# Swapping side chains on a minibinder against NusB

The target is transcription antitermination protein NusB from Gemmatimonadota.

Target sequence: MAAAHDGPVRRTGGGALTAAAATTPRAHLDRSRARAWALQVLYRWESDPEEVTLRQAFERTLATRRVAPRRLPYLERLIQGLERHGATVDDALDDALANWRLERLATLDRAILRLGGLELLFFEDVPPKVAIQEAVRLAERYGGSESPRFVNGVLDALYKRLRAAGDATAGP

Starting binder sequence: SEGLTPEELEEKMDDIAEQLEDLVEMSKLQGRTAEQFFSKLDGLKKEHGGLVDRVLREKASPNILNHVAEMRAKQ

All structures and effects on binding described here are computed predictions, not laboratory measurements.

## 1. M26V+E47M

Incorporating M26V+E47M is predicted to reduce affinity. In binder helix 1, Met26 lies against target Gln40, Tyr43 and Tyr142, whereas the shorter valine reaches only Tyr142. In helix 2, Met47 gives up the glutamate's salt bridges to target Arg137 and Arg141, and the binder shifts position. Either swap could be responsible. The starting design remains the running best.

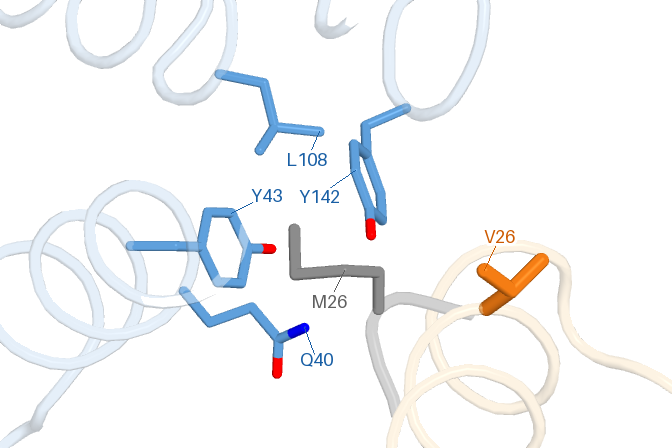
M26V, with the old side chain in gray, the new one in orange, and target Gln40, Tyr43, Leu108 and Tyr142 in blue. The close-ups each come from a single predicted structure, whose polar contacts are dashed; a bond that most other predictions lack is treated as absent in the text.

## 2. Q30M

According to the prediction, the Q30M variant binds the target better than the running best. Binder Gln30, at the end of helix 1, rests on target Tyr43 and hydrogen-bonds to the Tyr142 backbone. Methionine loses that bond but keeps Tyr43 and reaches target Leu108, a nonpolar contact that probably repays the loss. Q30M is carried forward.

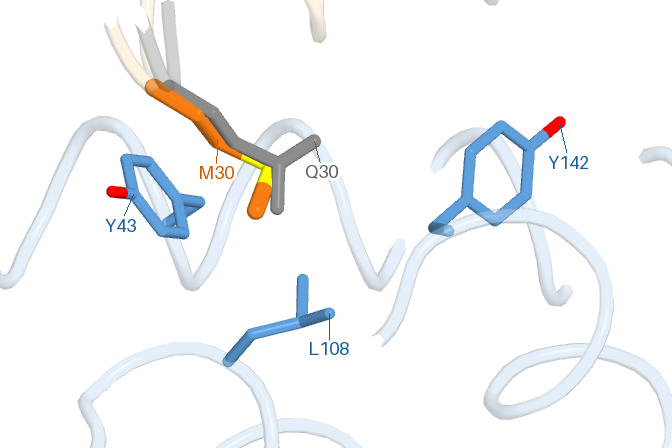
Q30M beside target Tyr43, Leu108 and Tyr142.

## 3. D15L+E18L

Once D15L+E18L is made, the modelled interaction is severely undermined. In helix 1, binder Asp15 pairs with target Arg33, while binder Glu18 pairs with target Arg33 and Arg71 and hydrogen-bonds to Trp37. The leucines stay near Arg33 but supply none of these polar bonds. This basic patch appears to need acidic partners, and both swaps are dropped.

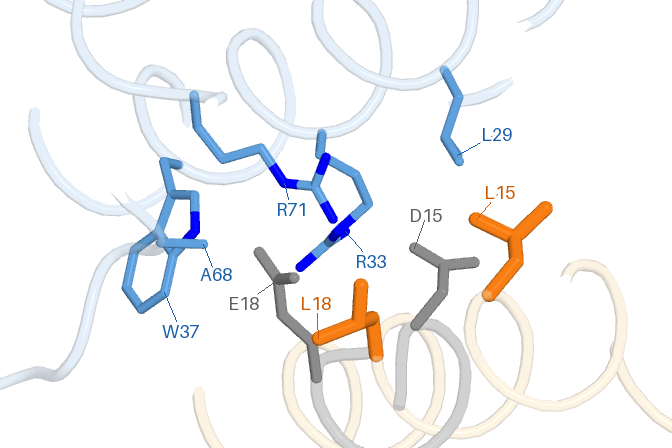
D15L+E18L with target Leu29, Arg33, Trp37 and Arg71.

## 4. L44F

Computed for L44F: essentially unaltered binding to the target. Leucine and phenylalanine at this helix 2 position both lie against target Arg141. Binder Leu23 also comes into contact with that arginine, without evident benefit. The running best keeps Leu44.

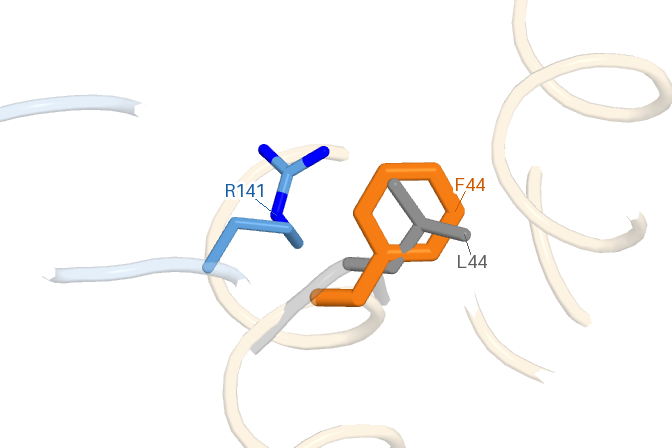
L44F next to target Arg141.

## 5. E47D

Incorporating E47D is not expected to alter affinity appreciably. Binder Glu47 forms salt bridges with target Arg137 and Arg141, and the shorter aspartate holds only Arg141. The link to Arg137 therefore seems dispensable. Glu47 stays.

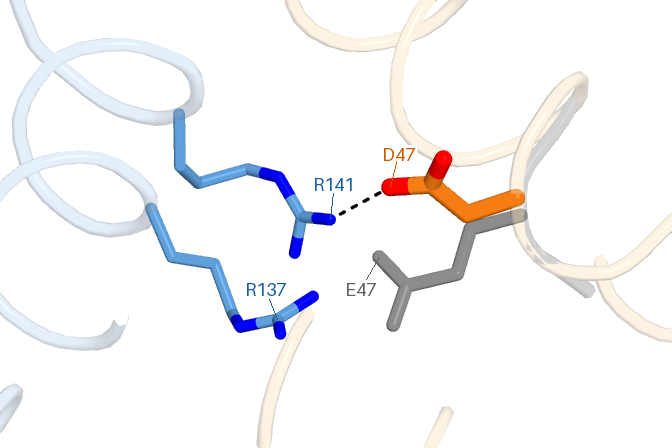
E47D with target Arg137 and Arg141.

## 6. E25A+L44P

According to the prediction, the E25A+L44P variant binds far worse than the running best. Binder Glu25, in helix 1, fits against target Gln40, Arg44 and Arg65, forming a salt bridge with Arg44. Alanine only grazes Gln40 and Arg65. Binder Pro44 loses the leucine's contact with target Arg141, and proline may also distort helix 2 because it lacks a backbone amide hydrogen. The effects cannot be separated, and neither swap is kept.

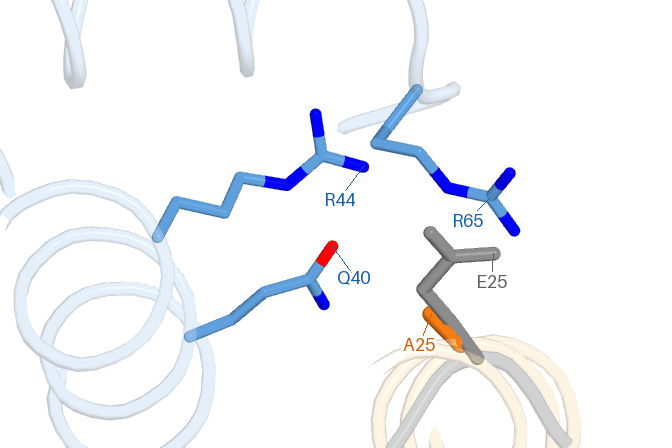
E25A among target Gln40, Arg44 and Arg65.

## 7. E18R+L29K

Once E18R+L29K is made, the predicted interaction is greatly weakened. The binder cannot be placed reliably, so its new contacts are unknown. Previously, binder Glu18 paired with target Arg33 and Arg71, and binder Leu29 lay against target Tyr43 and Arg44. Both swaps bring positive charge toward arginines, making repulsion a plausible cause. The running best stands.

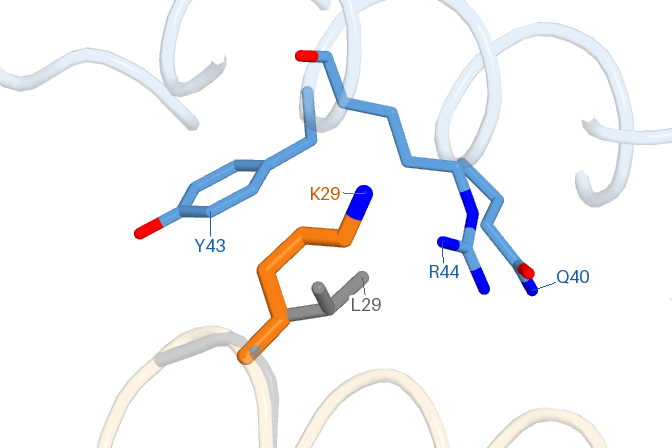
L29K, with the variant overlaid on the earlier design's pose, near target Gln40, Tyr43 and Arg44.

## 8. K40F

Computed for K40F: weaker binding to the target. From helix 2, binder Lys40 lies along target Arg141 and hydrogen-bonds to the backbone of Glu140 and Gly143. A target helix ends here, and such ends expose carbonyl oxygens that suit a lysine. Phenylalanine touches target Arg141 and Tyr142 but cannot donate these bonds, which may contribute to the decline. Binder Glu25 also loses its packing against target Arg44. Lys40 is retained.

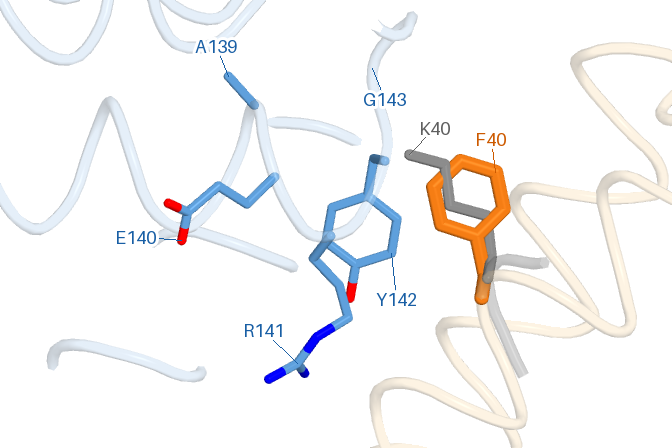
K40F beside target Glu140, Arg141, Tyr142 and Gly143.

## 9. D22N+H48F

Incorporating D22N+H48F is predicted to boost affinity. In helix 1, binder Asp22 leans on target Tyr142, while the neutral asparagine meets target Trp37 and hydrogen-bonds to Gln40. In helix 2, binder His48 has no lasting contact, and phenylalanine only brushes target Arg33. Elsewhere, binder Lys40 gains contact with target Tyr142, while binder Glu18 and Glu25 release target Arg33 and Gln40, respectively. The contacts suggest position 22 matters more, though this pair cannot establish that. Both swaps are carried forward.

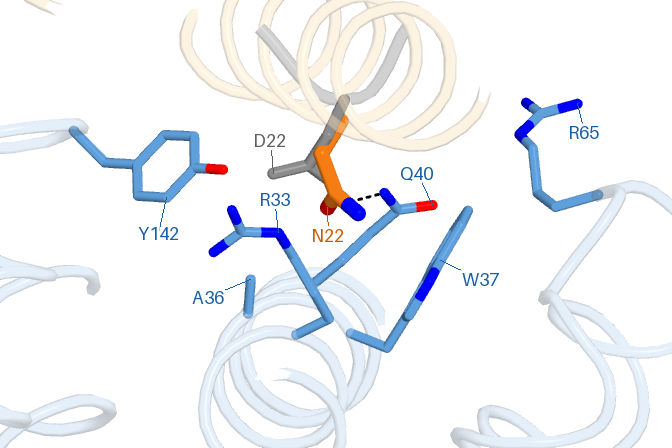
D22N with target Arg33, Trp37, Gln40 and Tyr142.

## 10. E18H+K40L

According to the prediction, the E18H+K40L variant binds much worse than the running best. Binder His18 loses the glutamate's hydrogen bond to target Trp37 and salt bridge to Arg71. Binder Leu40 cannot bond to the target backbone and only skims Arg141 and Gly143. Binder Asp15 also parts from target Arg71, and binder Asn22 from target Trp37 and Gln40. Losing polar anchors on both helices probably explains the size of the drop. The variant is set aside.

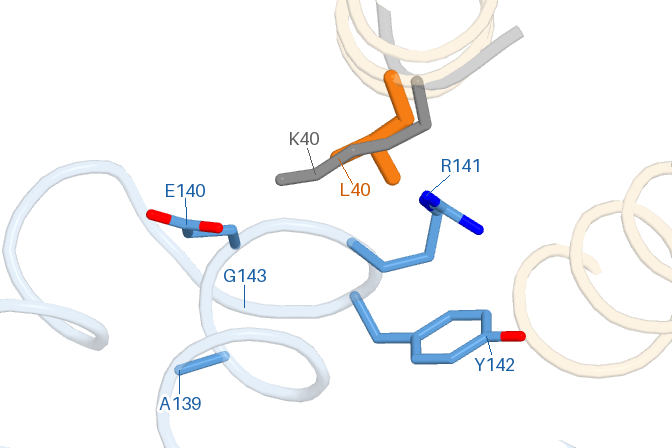
K40L near target Glu140, Arg141, Tyr142 and Gly143.

## 11. L44F

Once L44F is made, now alongside binder Asn22 and Phe48, the modelled interaction is preserved much as in the running best. Either side chain again rests on target Arg141, and the ring finds no new partner. Leu44 stays.

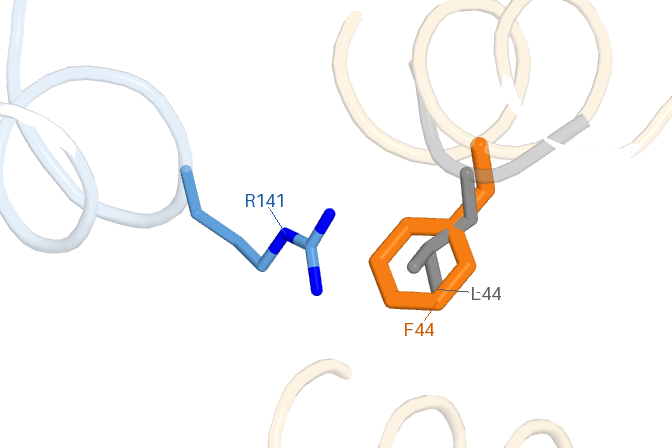
L44F alongside target Arg141.

## 12. Q19Y+L44F

Computed for Q19Y+L44F: weaker binding to the target. Binder Gln19, in helix 1, touches target Arg33 and hydrogen-bonds to Arg141. Tyrosine touches both but lacks the bond. Binder Phe44 reaches target Tyr142 as binder Leu23 leaves it. Binder Glu18 regains target Arg33, but binder Asn22 loses its bond to target Gln40. Since L44F alone changes little, Q19Y is the likelier cause, perhaps because its bulk disturbs the neighbors. Neither swap is kept.

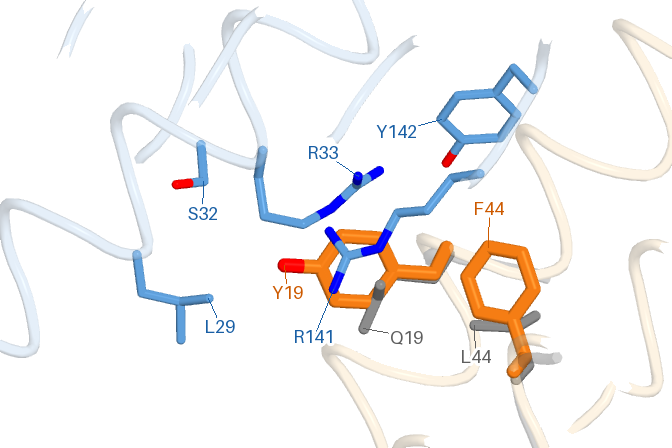
Q19Y+L44F with target Arg33, Arg141 and Tyr142.

## 13. N22S+F48H

Incorporating N22S+F48H is expected to leave affinity about the same. Binder Ser22 trades the asparagine's contacts with target Trp37 and Gln40 for Tyr142, and the restored binder His48 has no stable partner. Neither the asparagine's hydrogen bond nor Phe48 therefore seems essential. The gain in variant 9 may instead come from replacing aspartate with a small neutral residue. The running best keeps Asn22 and Phe48.

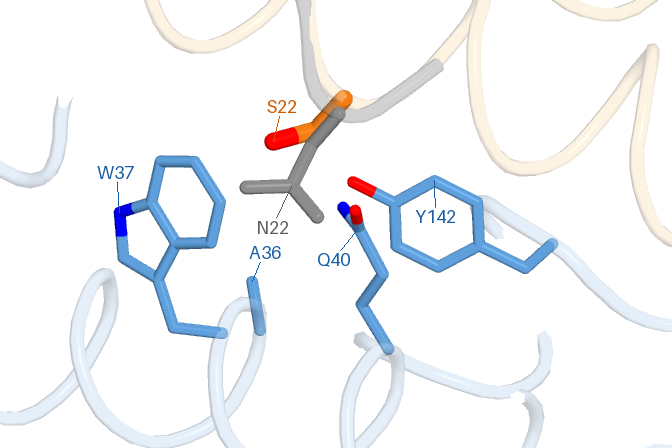
N22S among target Ala36, Trp37, Gln40 and Tyr142.

## 14. K40Q

According to the prediction, the K40Q variant binds about as well as the running best. Glutamine replaces the lysine's backbone bonds at target Glu140 and Gly143 with one at Arg141, while binder Leu44 loses touch with that arginine. Set beside phenylalanine and leucine, this suggests that binder position 40 needs a hydrogen-bond donor more than a charge. Lys40 stays.

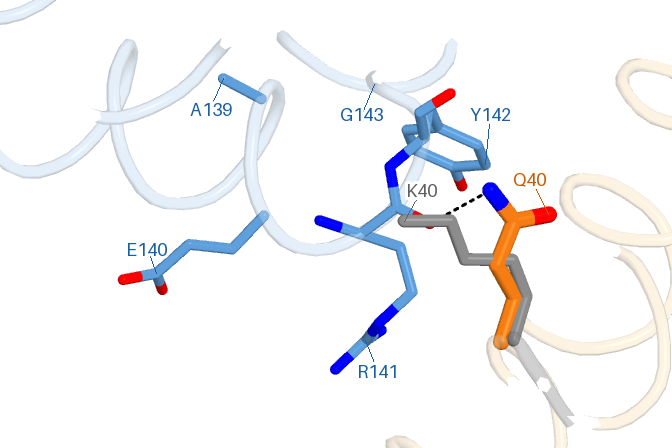
K40Q beside target Glu140, Arg141, Tyr142 and Gly143.

## 15. E18L+L44F

Once E18L+L44F is made, the predicted interaction is badly undermined. Binder Leu18 merely grazes target Arg33 and Arg71, without the glutamate's bonds to Trp37 and Arg71. Binder Asp15 and Asn22 lose the same partners as in variant 10, and binder Phe44 comes away from target Arg141. L44F alone is tolerated, so the loss points to binder Glu18, which may hold this stretch of helix 1 in place. Both swaps are dropped.

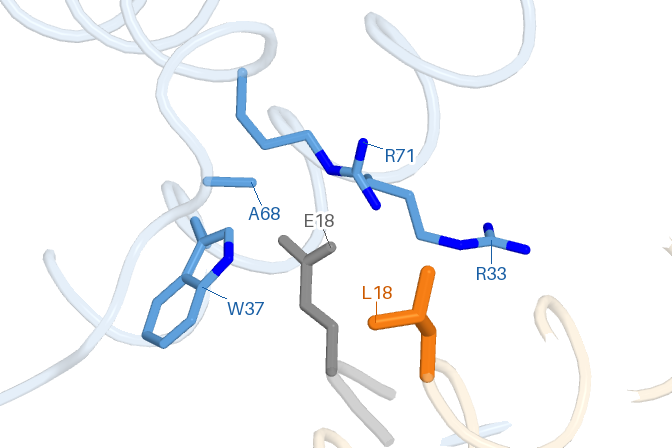
E18L with target Arg33, Trp37, Ala68 and Arg71.

## 16. E18D+N22Q

Computed for E18D+N22Q: much weaker binding to the target. Binder Asp18 keeps the salt bridge to target Arg71 but no longer reaches Trp37. The longer binder Gln22 meets target Ala36 and Trp37 but loses the bond to Gln40. Both swaps preserve the functional group, so side-chain length appears important at one or both positions. The running best is unchanged.

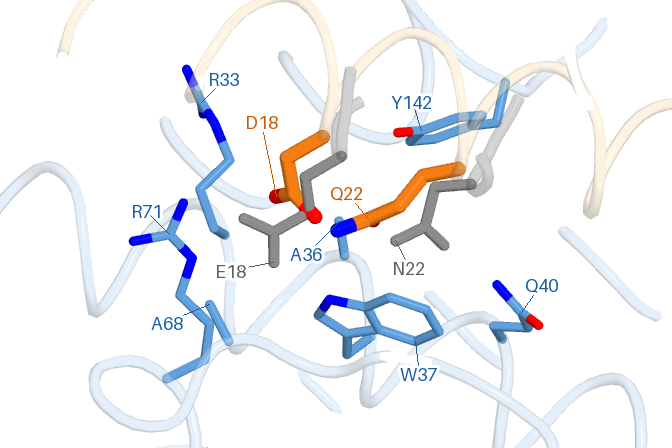
E18D+N22Q with target Ala36, Trp37, Gln40 and Arg71.

## 17. N22Y+R32P

Incorporating N22Y+R32P is predicted to reduce affinity sharply. Binder Tyr22 spreads further than asparagine, covering target Ala36, Trp37, Gln40 and Tyr142 and hydrogen-bonding with Ala36 and Gln40. In the binder's loop, Pro32 loses the arginine's bond to the target Tyr142 backbone. Binder Met26 and Lys40 also leave Tyr142, and binder Leu29 leaves target Arg44. Tyrosine may crowd the interface despite its added contacts, or proline may reshape the loop. Neither swap is kept.

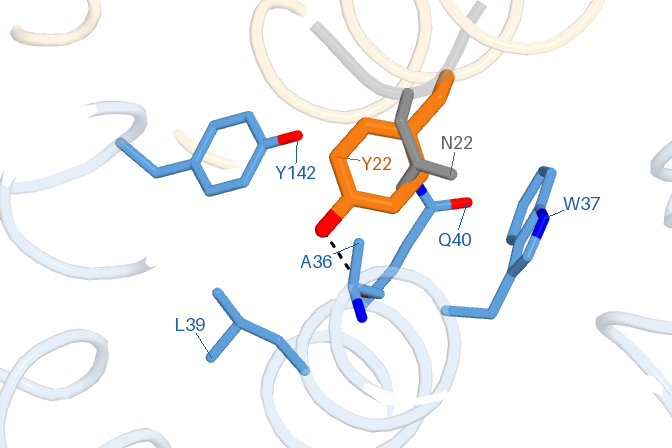
N22Y among target Ala36, Trp37, Gln40 and Tyr142.

## 18. M30Q+R32M

According to the prediction, the M30Q+R32M variant binds better than the running best. The restored binder Gln30 keeps the methionine's contacts with target Tyr43 and Leu108 and adds a hydrogen bond to the Tyr142 backbone. Binder Met32 gives up the arginine's bond to that backbone and makes only slight contact. Binder Glu18 and Glu25 settle back against target Arg33 and Gln40, respectively.

Unlike in the starting design, glutamine now reaches Leu108, which could reconcile this result with variant 2. Removing a positive charge near an arginine-rich surface may also help, but neither swap is tested alone here. Both are carried forward.

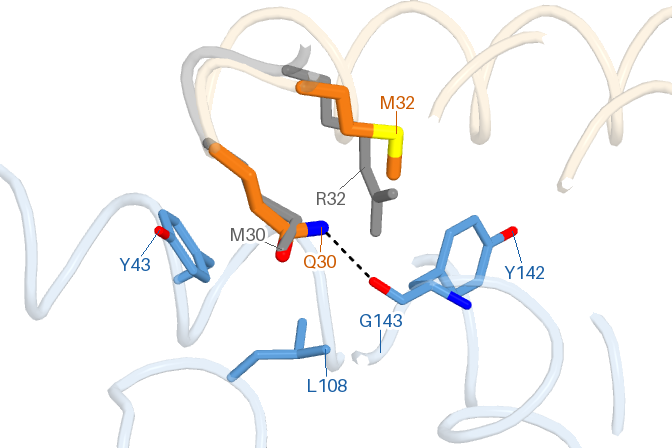
M30Q+R32M with target Tyr43, Leu108, Tyr142 and Gly143.

## The overall best design

Variant 18 is the overall best and is predicted to bind far better than the start, with a confidently modelled interface. Its net change is D22N+R32M+H48F.

Final binder sequence: SEGLTPEELEEKMDDIAEQLENLVEMSKLQGMTAEQFFSKLDGLKKEFGGLVDRVLREKASPNILNHVAEMRAKQ

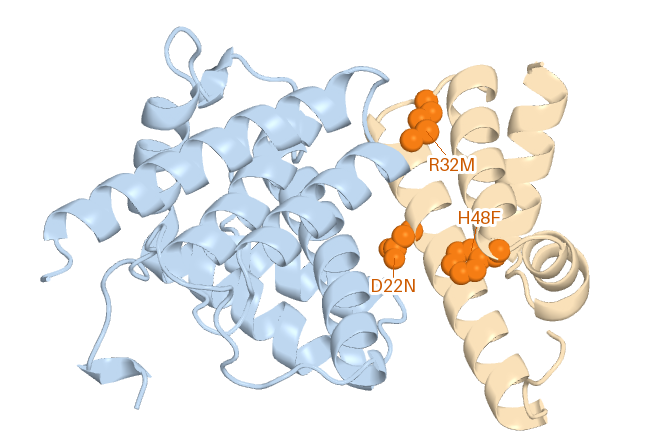
The whole final complex, with the target in pale blue, the binder in pale orange, and side chains that differ from the start as orange spheres.

## What this target wants from a binder

The predictions favor acidic residues along helix 1, facing the target's arginines. Binder Glu18 has the strongest support, with the charge to pair with target Arg71 and the length to reach Trp37. Binder Asp15 and Glu25 add salt bridges, though each is changed only alongside another swap.

Further along, the favored designs cover target Tyr43 and Tyr142 with the nonpolar binder residues Leu23, Met26 and Leu29. Binder position 30 does best when it reaches target Leu108, as methionine or as glutamine paired with Met32. The predictions also favor a small, neutral, polar residue at binder position 22, glutamine over tyrosine at 19, and lysine or glutamine at 40 to bond with the target backbone. Binder position 44 accepts leucine or phenylalanine, and 47 accepts either acid.

The predictions disfavor replacing binder Glu18 or putting a nonpolar residue at position 40. On the less certain evidence of paired swaps, they also disfavor bulk at 22, shortened side chains at 25 and 26, positive charge at 29, and proline at 32 or 44.